A minibinder against a CinA C-terminal domain-containing protein

The starting design was a 68-residue minibinder that laid its second strand alongside an N-terminal strand of its target, a CinA C-terminal domain-containing protein.

Target sequence: METISPKVRRSTETVYDIAFDLVKKLKDAGQTLGVAESLTAGGVMAAVTSVSGASSVFRGGVVSYATPLKEKLLGVDGNLIALEGVIHADVAKQMAEGARRITSLDGSQTTWGIGTTGVAGPGPQDNRPVGMVYIGIAGPSGSRAWGPFSFPGGREQIREATIVEALHRLRELVSAIPHD

Starting binder sequence: GPIVRFEVIVAVPLPPDSPEGRRAAAGGLRGVIVVHVTIEVEPDPDRPEENRRALEEARRQAEEARRQ

The two are predicted to dock like this:
Amino acid sequence: METISPKVRRSTETVYDIAFDLVKKLKDAGQTLGVAESLTAGGVMAAVTSVSGASSVFRGGVVSYATPLKEKLLGVDGNLIALEGVIHADVAKQMAEGARRITSLDGSQTTWGIGTTGVAGPGPQDNRPVGMVYIGIAGPSGSRAWGPFSFPGGREQIREATIVEALHRLRELVSAIPHD
Amino acid sequence: GPIVRFEVIVAVPLPPDSPEGRRAAAGGLRGVIVVHVTIEVEPDPDRPEENRRALEEARRQAEEARRQ
Repeated sequence: METISPKVRRSTETVYDIAFDLVKKLKDAGQTLGVAESLTAGGVMAAVTSVSGASSVFRGGVVSYATPLKEKLLGVDGNLIALEGVIHADVAKQMAEGARRITSLDGSQTTWGIGTTGVAGPGPQDNRPVGMVYIGIAGPSGSRAWGPFSFPGGREQIREATIVEALHRLRELVSAIPHD
Repeated sequence: GPIVRFEVIVAVPLPPDSPEGRRAAAGGLRGVIVVHVTIEVEPDPDRPEENRRALEEARRQAEEARRQ
């Protein structure tokens, strides 16, 4: 009589390995990407563009570092920001939606958008602790957020963890629905 | 039944002169390596109580991995 039990698998990879795999998957699917960043300061876009051939899938993005730019550049709801601040699941989702919209070309909608928002430190922001992060992804079937994450370490470690998480989450979404 | 999957990802800084650190640096990013823990349960529709126990154990293991 066999028992139902968890099967645990452990592997390692680099940020470059994740970005390379993501770019390949997007390319094979004929899909495109736009990125909106805040706390990560361009690091998601830098990881994607470090891959040779990324220009066929990565369209561009913005770093909306100042709070008003989230509304002005990405269309994040100003009332949401006023009520909840920028460290919020719905802000991350709307940043991703904005990235997808602003990078769309005539007759060619960008397939995916990524949004990153959170507290890199050294101090808290909007009464949210250092390391609190949300990641949004907008795609053909709608938008979703991951978080709150609580990433340990200093500013650079929090940024690195966010970059890794954002790229991995998108890679999983692209992999989960193969094109028939 | 369909596999239920729990994933944990941890970014770990590596020394720049390790083989893993050198590979990470080649991408223009810091020497960070990603540890990916995947915990999977394949439920049996005829054994719902065992399914529940296995899923609870998988959630517990995922939480422990996050504390690493």

Binder residues V34, H36, T38 and E40 formed backbone hydrogen bonds with target E13, S11, R9 and K7, respectively. The binder's second helix rested against target I4 and P6, while its first strand faced the target helix bearing H168 and E172. All structures, and all verdicts on binding, came from computation rather than experiment. Each variant was made from the best design so far, called the parent.

E7->D + I9->P altered the binder's first strand, where E7 sat near the like-charged target E172 and I9 leaned on target H168. The predicted effect was positive, and this variant became the parent. D7 remained near E172 but formed a hydrogen bond to target H168 and a backbone hydrogen bond to target R169. P9 lay against target V164, E165 and H168. The more compact residues may have fitted the helix better, though neither was tested alone.

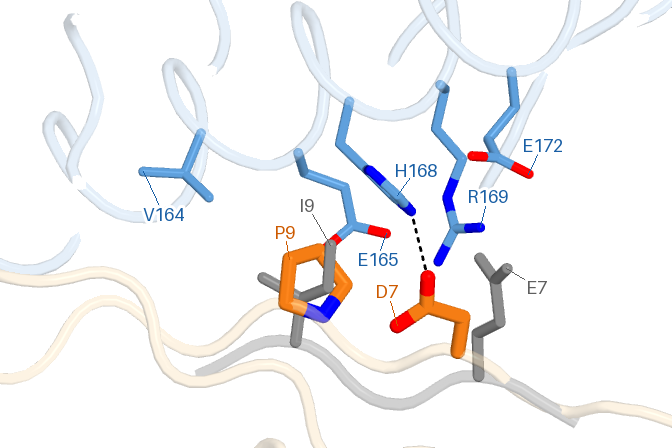
E7->D + I9->P beside target V164, E165, H168, R169 and E172, with old side chains gray, new ones orange and target residues blue. Each close-up shows one of several predicted models, with close polar atoms joined by dashes; the text follows the consensus of the predictions, so the two can differ.

In V34->T + V35->Y + A58->W, the first substitution replaced a valine that paired with target E13 and nestled against V15, I18 and V164. Binder V35 had only grazed target R10, S11 and T12, and A58 had met target P6. The combination was predicted to weaken binding greatly, and no reliable bound arrangement emerged. A hydroxyl in a hydrophobic site or crowding by either aromatic ring could have been responsible.

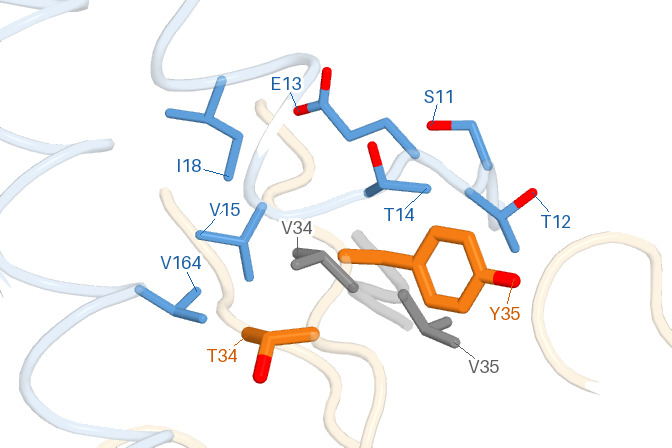
V34->T + V35->Y overlaid on the parent's pose, near target S11, T12, E13, V15, I18 and V164.

E40->F + E42->D + A58->I changed the strand partner of target K7, a loop residue that skimmed target I4, and the helix alanine against target P6. The predicted effect was strongly negative. The binder could not be placed with confidence, leaving no new contacts to interpret. Extra bulk at position 58 was again a suspect, as was exchanging an acid for a ring beside a basic stretch of the target.

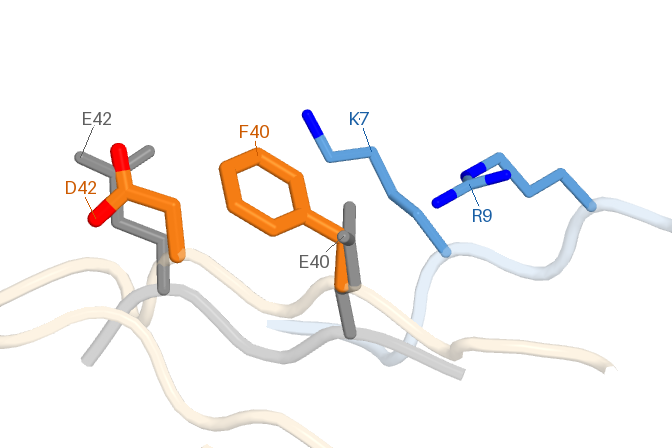
E40->F + E42->D overlaid on the parent's pose, with target K7 and R9.

H36->N replaced a second-strand histidine that paired with target S11, hydrogen-bonded to E13 and pressed against E13 and H168. Predicted binding was essentially unchanged, and the parent stayed. Asparagine kept the bonds to S11 and E13 but gave up the packing, and binder D7 lost its hydrogen bond to target H168. The ring therefore seemed dispensable.

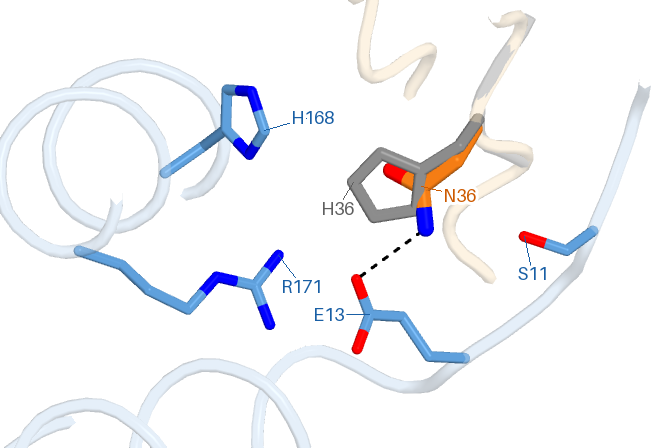
H36->N with target S11, E13, H168 and R171.

D7->A removed the first-strand carboxylate near target E172, at a position hydrogen-bonded to target H168 and R169. This substitution alone was predicted to weaken binding sharply, and it yielded no dependable complex. Any relief of charge repulsion was apparently outweighed by aspartate's polar interactions or its influence on local shape. The H168 bond was unlikely to be the whole explanation, since the preceding variant had lost it without penalty.

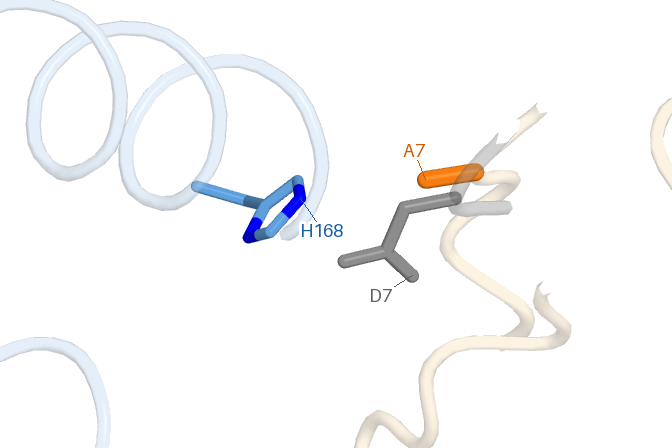
D7->A overlaid on the parent's pose, beside target H168.

R30->P affected the loop before the binder's second strand. The arginine had begun with salt bridges to target E156 and E160, but in the parent it only brushed E160. Proline was predicted to strengthen binding and was carried forward. It settled against target V15, E160 and I163, while neighboring binder L29 gained contacts with target Y16, A47 and S50. Binder V34 lost its contact with V15. Proline restricts the backbone, and it probably held the loop where both P30 and L29 could cover nonpolar surface.

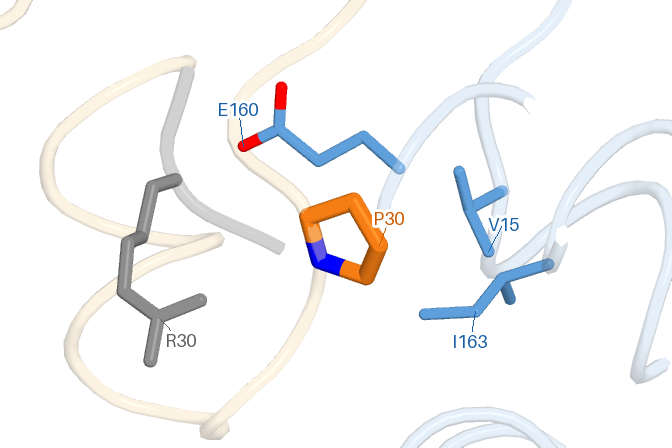
R30->P near target V15, E160 and I163, with the earlier binder overlaid on the new pose.

H36->F put a nonpolar ring in place of the histidine that bonded to target S11 and E13 and touched H168. The predicted effect was neutral, so the parent was retained. F36 preserved the backbone pairing and contacted target E13, I18 and H168, but the side-chain hydrogen bond disappeared, along with some packing by binder V32 and V34. Gains and losses plausibly cancelled.

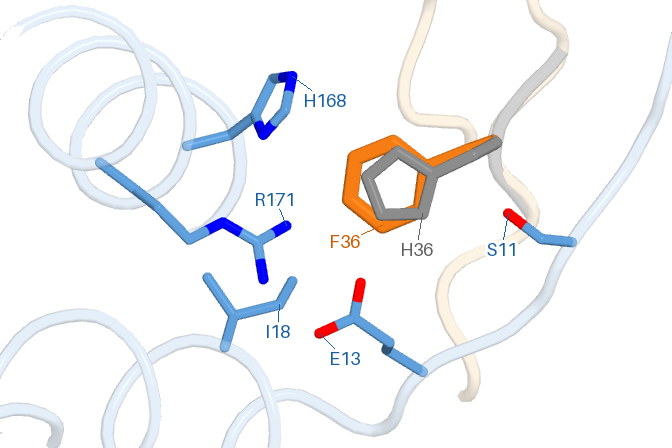
H36->F with target S11, E13, I18, H168 and R171.

V35->S + Q61->F involved two residues at the interface's margin: strand residue V35 lay lightly against target S11 and T12, and helix residue Q61 against target P6 and V8. The pair was predicted to weaken binding and was dropped. S35 remained marginal, although F61 made fuller contact with target V8. The contacts did not explain the decline; serine's lower preference for strands may have contributed.

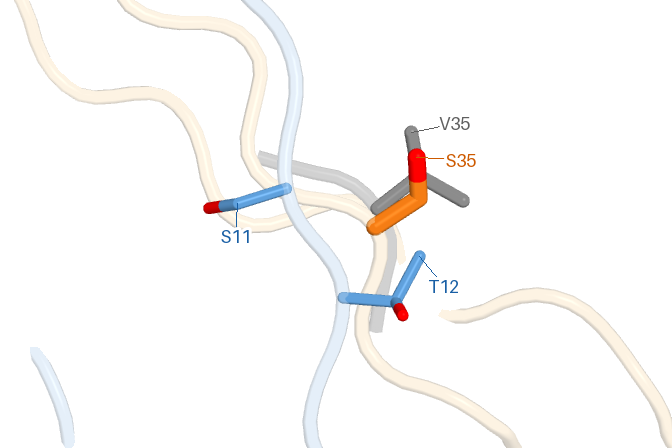
V35->S beside target S11 and T12.

V34->H + D44->V exchanged the valine that paired with target E13 and touched I18 and V164, along with a loop aspartate just reaching target I4. The predicted effect was negative and large. The binder adopted a different pose, with H34 against target Q157 and hydrogen-bonded to E160, and V44 against target I4, S5 and P6. Position 34 no longer paired with E13, suggesting that the larger, polar histidine did not fit the valine's site, though V44 could also have driven the move.

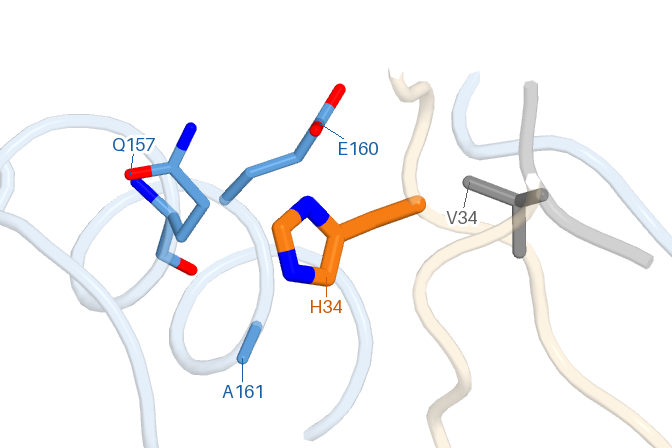
V34->H near target Q157, E160 and A161, with the earlier binder overlaid on the new pose.

R5->S shortened a first-strand residue that had only glancing contact with target E172. It made no appreciable difference to predicted binding and was not kept. Serine found no lasting partner, so this position appeared to contribute little.

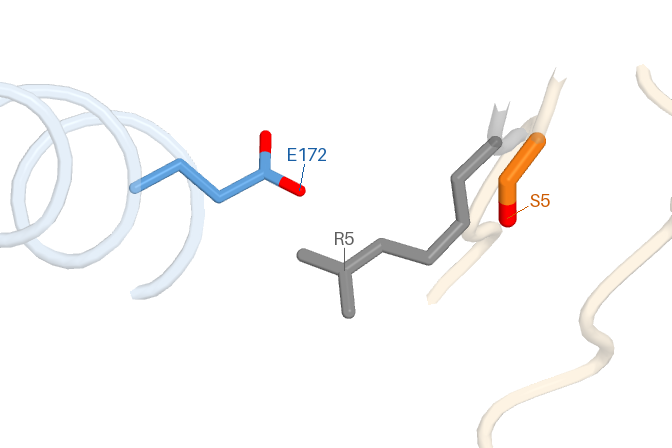
R5->S beside target E172.

G21->A + G31->P + H36->N combined three sites. Binder G21, in the first helix, had no persistent target contact, loop residue G31 grazed target E160, and H36 engaged target S11, E13 and H168. Together the substitutions were predicted to strengthen binding, and all three entered the parent. A21 and P31 added no contacts, while N36 kept the hydrogen bonds and lost the ring's packing. The contacts thus offered no explanation. Replacing flexible glycines may have steadied the helix and loop, since H36->N had been neutral in an earlier parent, but neither glycine substitution was isolated.

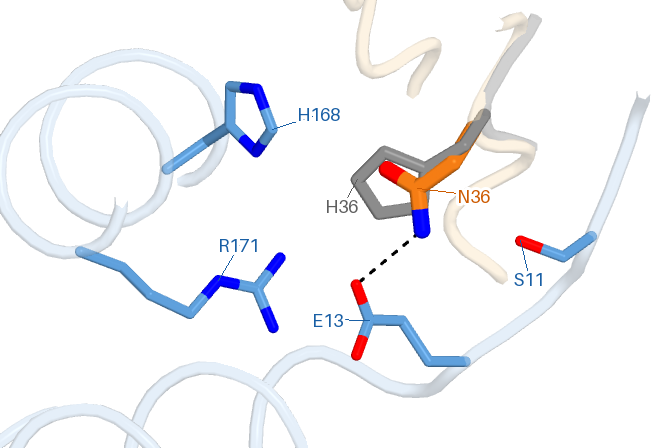
H36->N among target S11, E13, H168 and R171.

T38->N changed a strand residue that both paired with target R9 and rested against it. Predicted binding held level, and the parent stood. N38 lost the packing but retained the backbone hydrogen bond, which was probably the more important interaction.

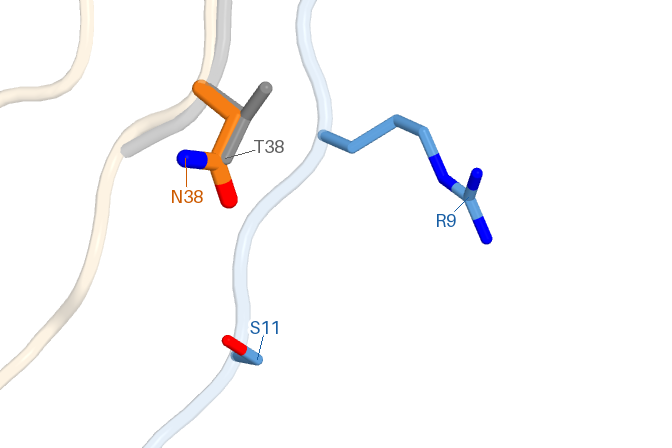
T38->N with target R9 and S11.

L29->I + E42->K + R66->G altered two loops and the second helix. Binder L29 had covered target Y16, A47 and S50, E42 had skimmed target I4, and R66 had lain on target F149 and F151, near R169. The predicted effect was negative. I29 lost S50, G66 made no stable contact, and K42 formed a backbone bond with target E2. The strand pairing also slipped, so that binder T38 bonded to target K7 instead of R9, and E40 lost its bond to K7. Reduced packing and the altered register were both plausible causes.

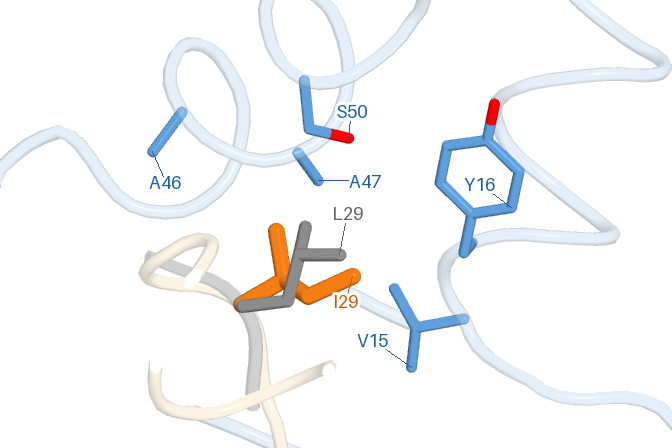
L29->I with target V15, Y16, A46, A47 and S50.

I33->R placed a charge on the second strand, where isoleucine had touched target T12 and E13. Binding was predicted to stay about the same, and the substitution was not adopted. R33 kept only the T12 contact, while binder V34 regained target V15. The arginine's aliphatic stem may have stood in for isoleucine.

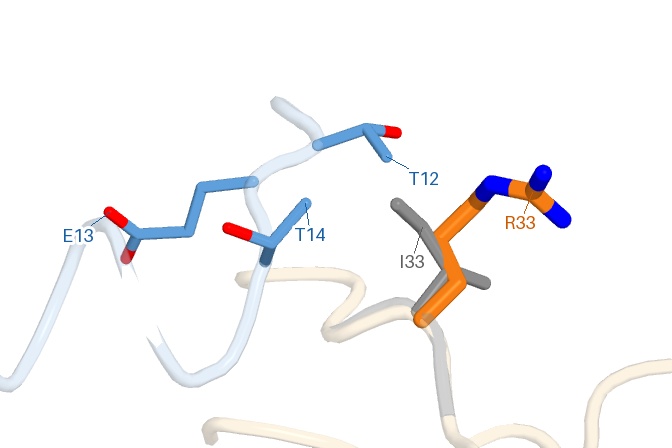
I33->R beside target T12, E13 and T14.

E40->K + R66->D reversed two binder charges. E40 had paired with target K7 and formed a salt bridge with R9, while R66 had rested on target F149 and F151. The variant was predicted to weaken binding severely, and its placement was uncertain. Lysine could have been repelled by target K7 and R9, and aspartate would be a poor replacement for a long side chain against aromatic rings.

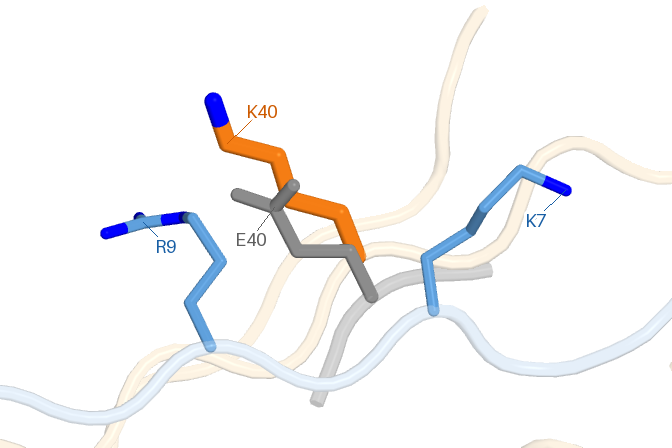
E40->K overlaid on the parent's pose, with target K7 and R9.

E40->D shortened that same partner of target K7 and R9 without altering its charge. The predicted effect was negligible, and E40 stayed. Aspartate maintained both the backbone bond and the salt bridge, suggesting that an acid of either length suited this site.

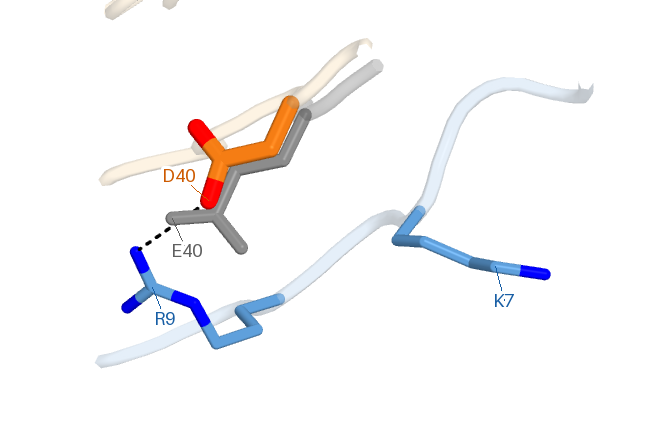
E40->D with target K7 and R9.

I33->N + E42->P + R66->K replaced the isoleucine on target T12 and E13, the glutamate near target I4, and the arginine on target F149 and F151. This set was predicted to weaken binding and was left behind. N33 held only T12, P42 grazed target I4 and S5, and K66 left the phenylalanines for a faint contact with target P152. Positive charge alone seemed unable to reproduce the packing of arginine's flat guanidinium group, though the other substitutions could have shared in the loss.

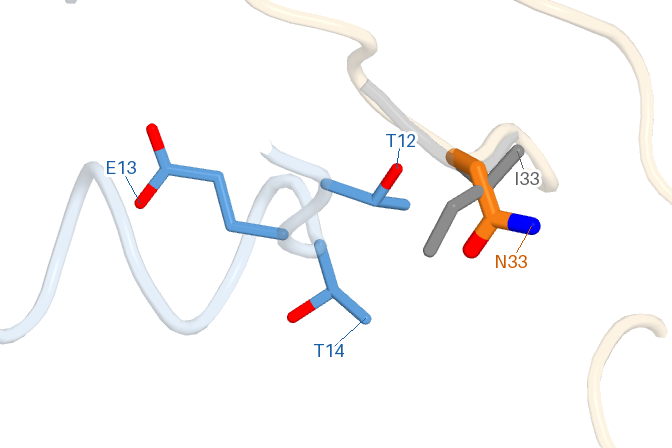
I33->N beside target T12, E13 and T14.

R47->M changed a loop arginine that hydrogen-bonded to the backbone of target E2 and leaned on I4. A strongly negative effect was predicted, with no trustworthy bound structure. Methionine offers a long nonpolar side chain but cannot donate that hydrogen bond, so arginine may have been securing the target's N-terminal end.

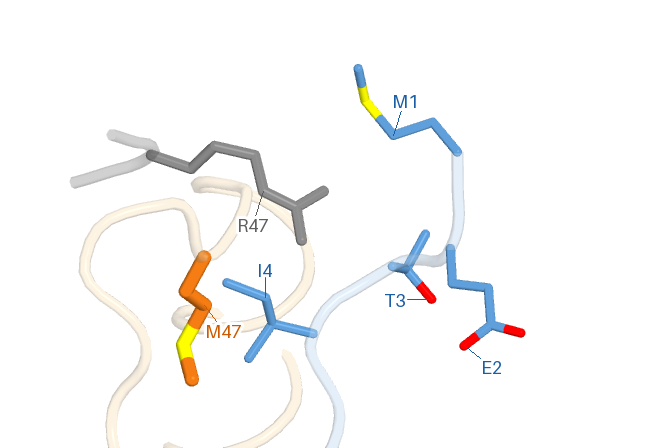
R47->M overlaid on the parent's pose, with target M1, E2, T3 and I4.

The best design overall carried E7->D + I9->P + G21->A + R30->P + G31->P + H36->N. It was predicted to bind far better than the starting design, and its interface was modelled with confidence.

Final binder sequence: GPIVRFDVPVAVPLPPDSPEARRAAAGGLPPVIVVNVTIEVEPDPDRPEENRRALEEARRQAEEARRQ

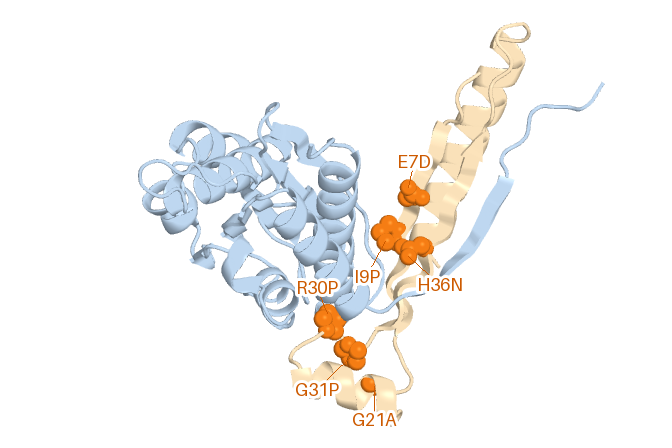
The whole final complex, with the target pale blue, the binder pale orange and the side chains that differ from the start as orange spheres.

The predictions favored a binder whose positions 34, 36, 38 and 40 paired in register with target E13, S11, R9 and K7. Along that strand, they favored a small hydrophobic valine at 34 and an acid at 40, while 36 accepted histidine, asparagine or phenylalanine, and 33 and 38 each tolerated a polar replacement. Around it, the preferred binder had aspartate at 7 and proline at 9 against the target helix, leucine at 29 and proline at 30 near target Y16 and V15, and arginines at 47 and 66 for the target's N-terminus and phenylalanine pair. Binder A21 and P31 may have added rigidity.

The clearest things to avoid were the nonpolar replacements tried for binder D7 and R47. On the less direct evidence of combined substitutions, the predictions also disfavored polar residues at 34, loss of the acid at 40, bulk at 58 against target P6, and replacement of the arginine at 66.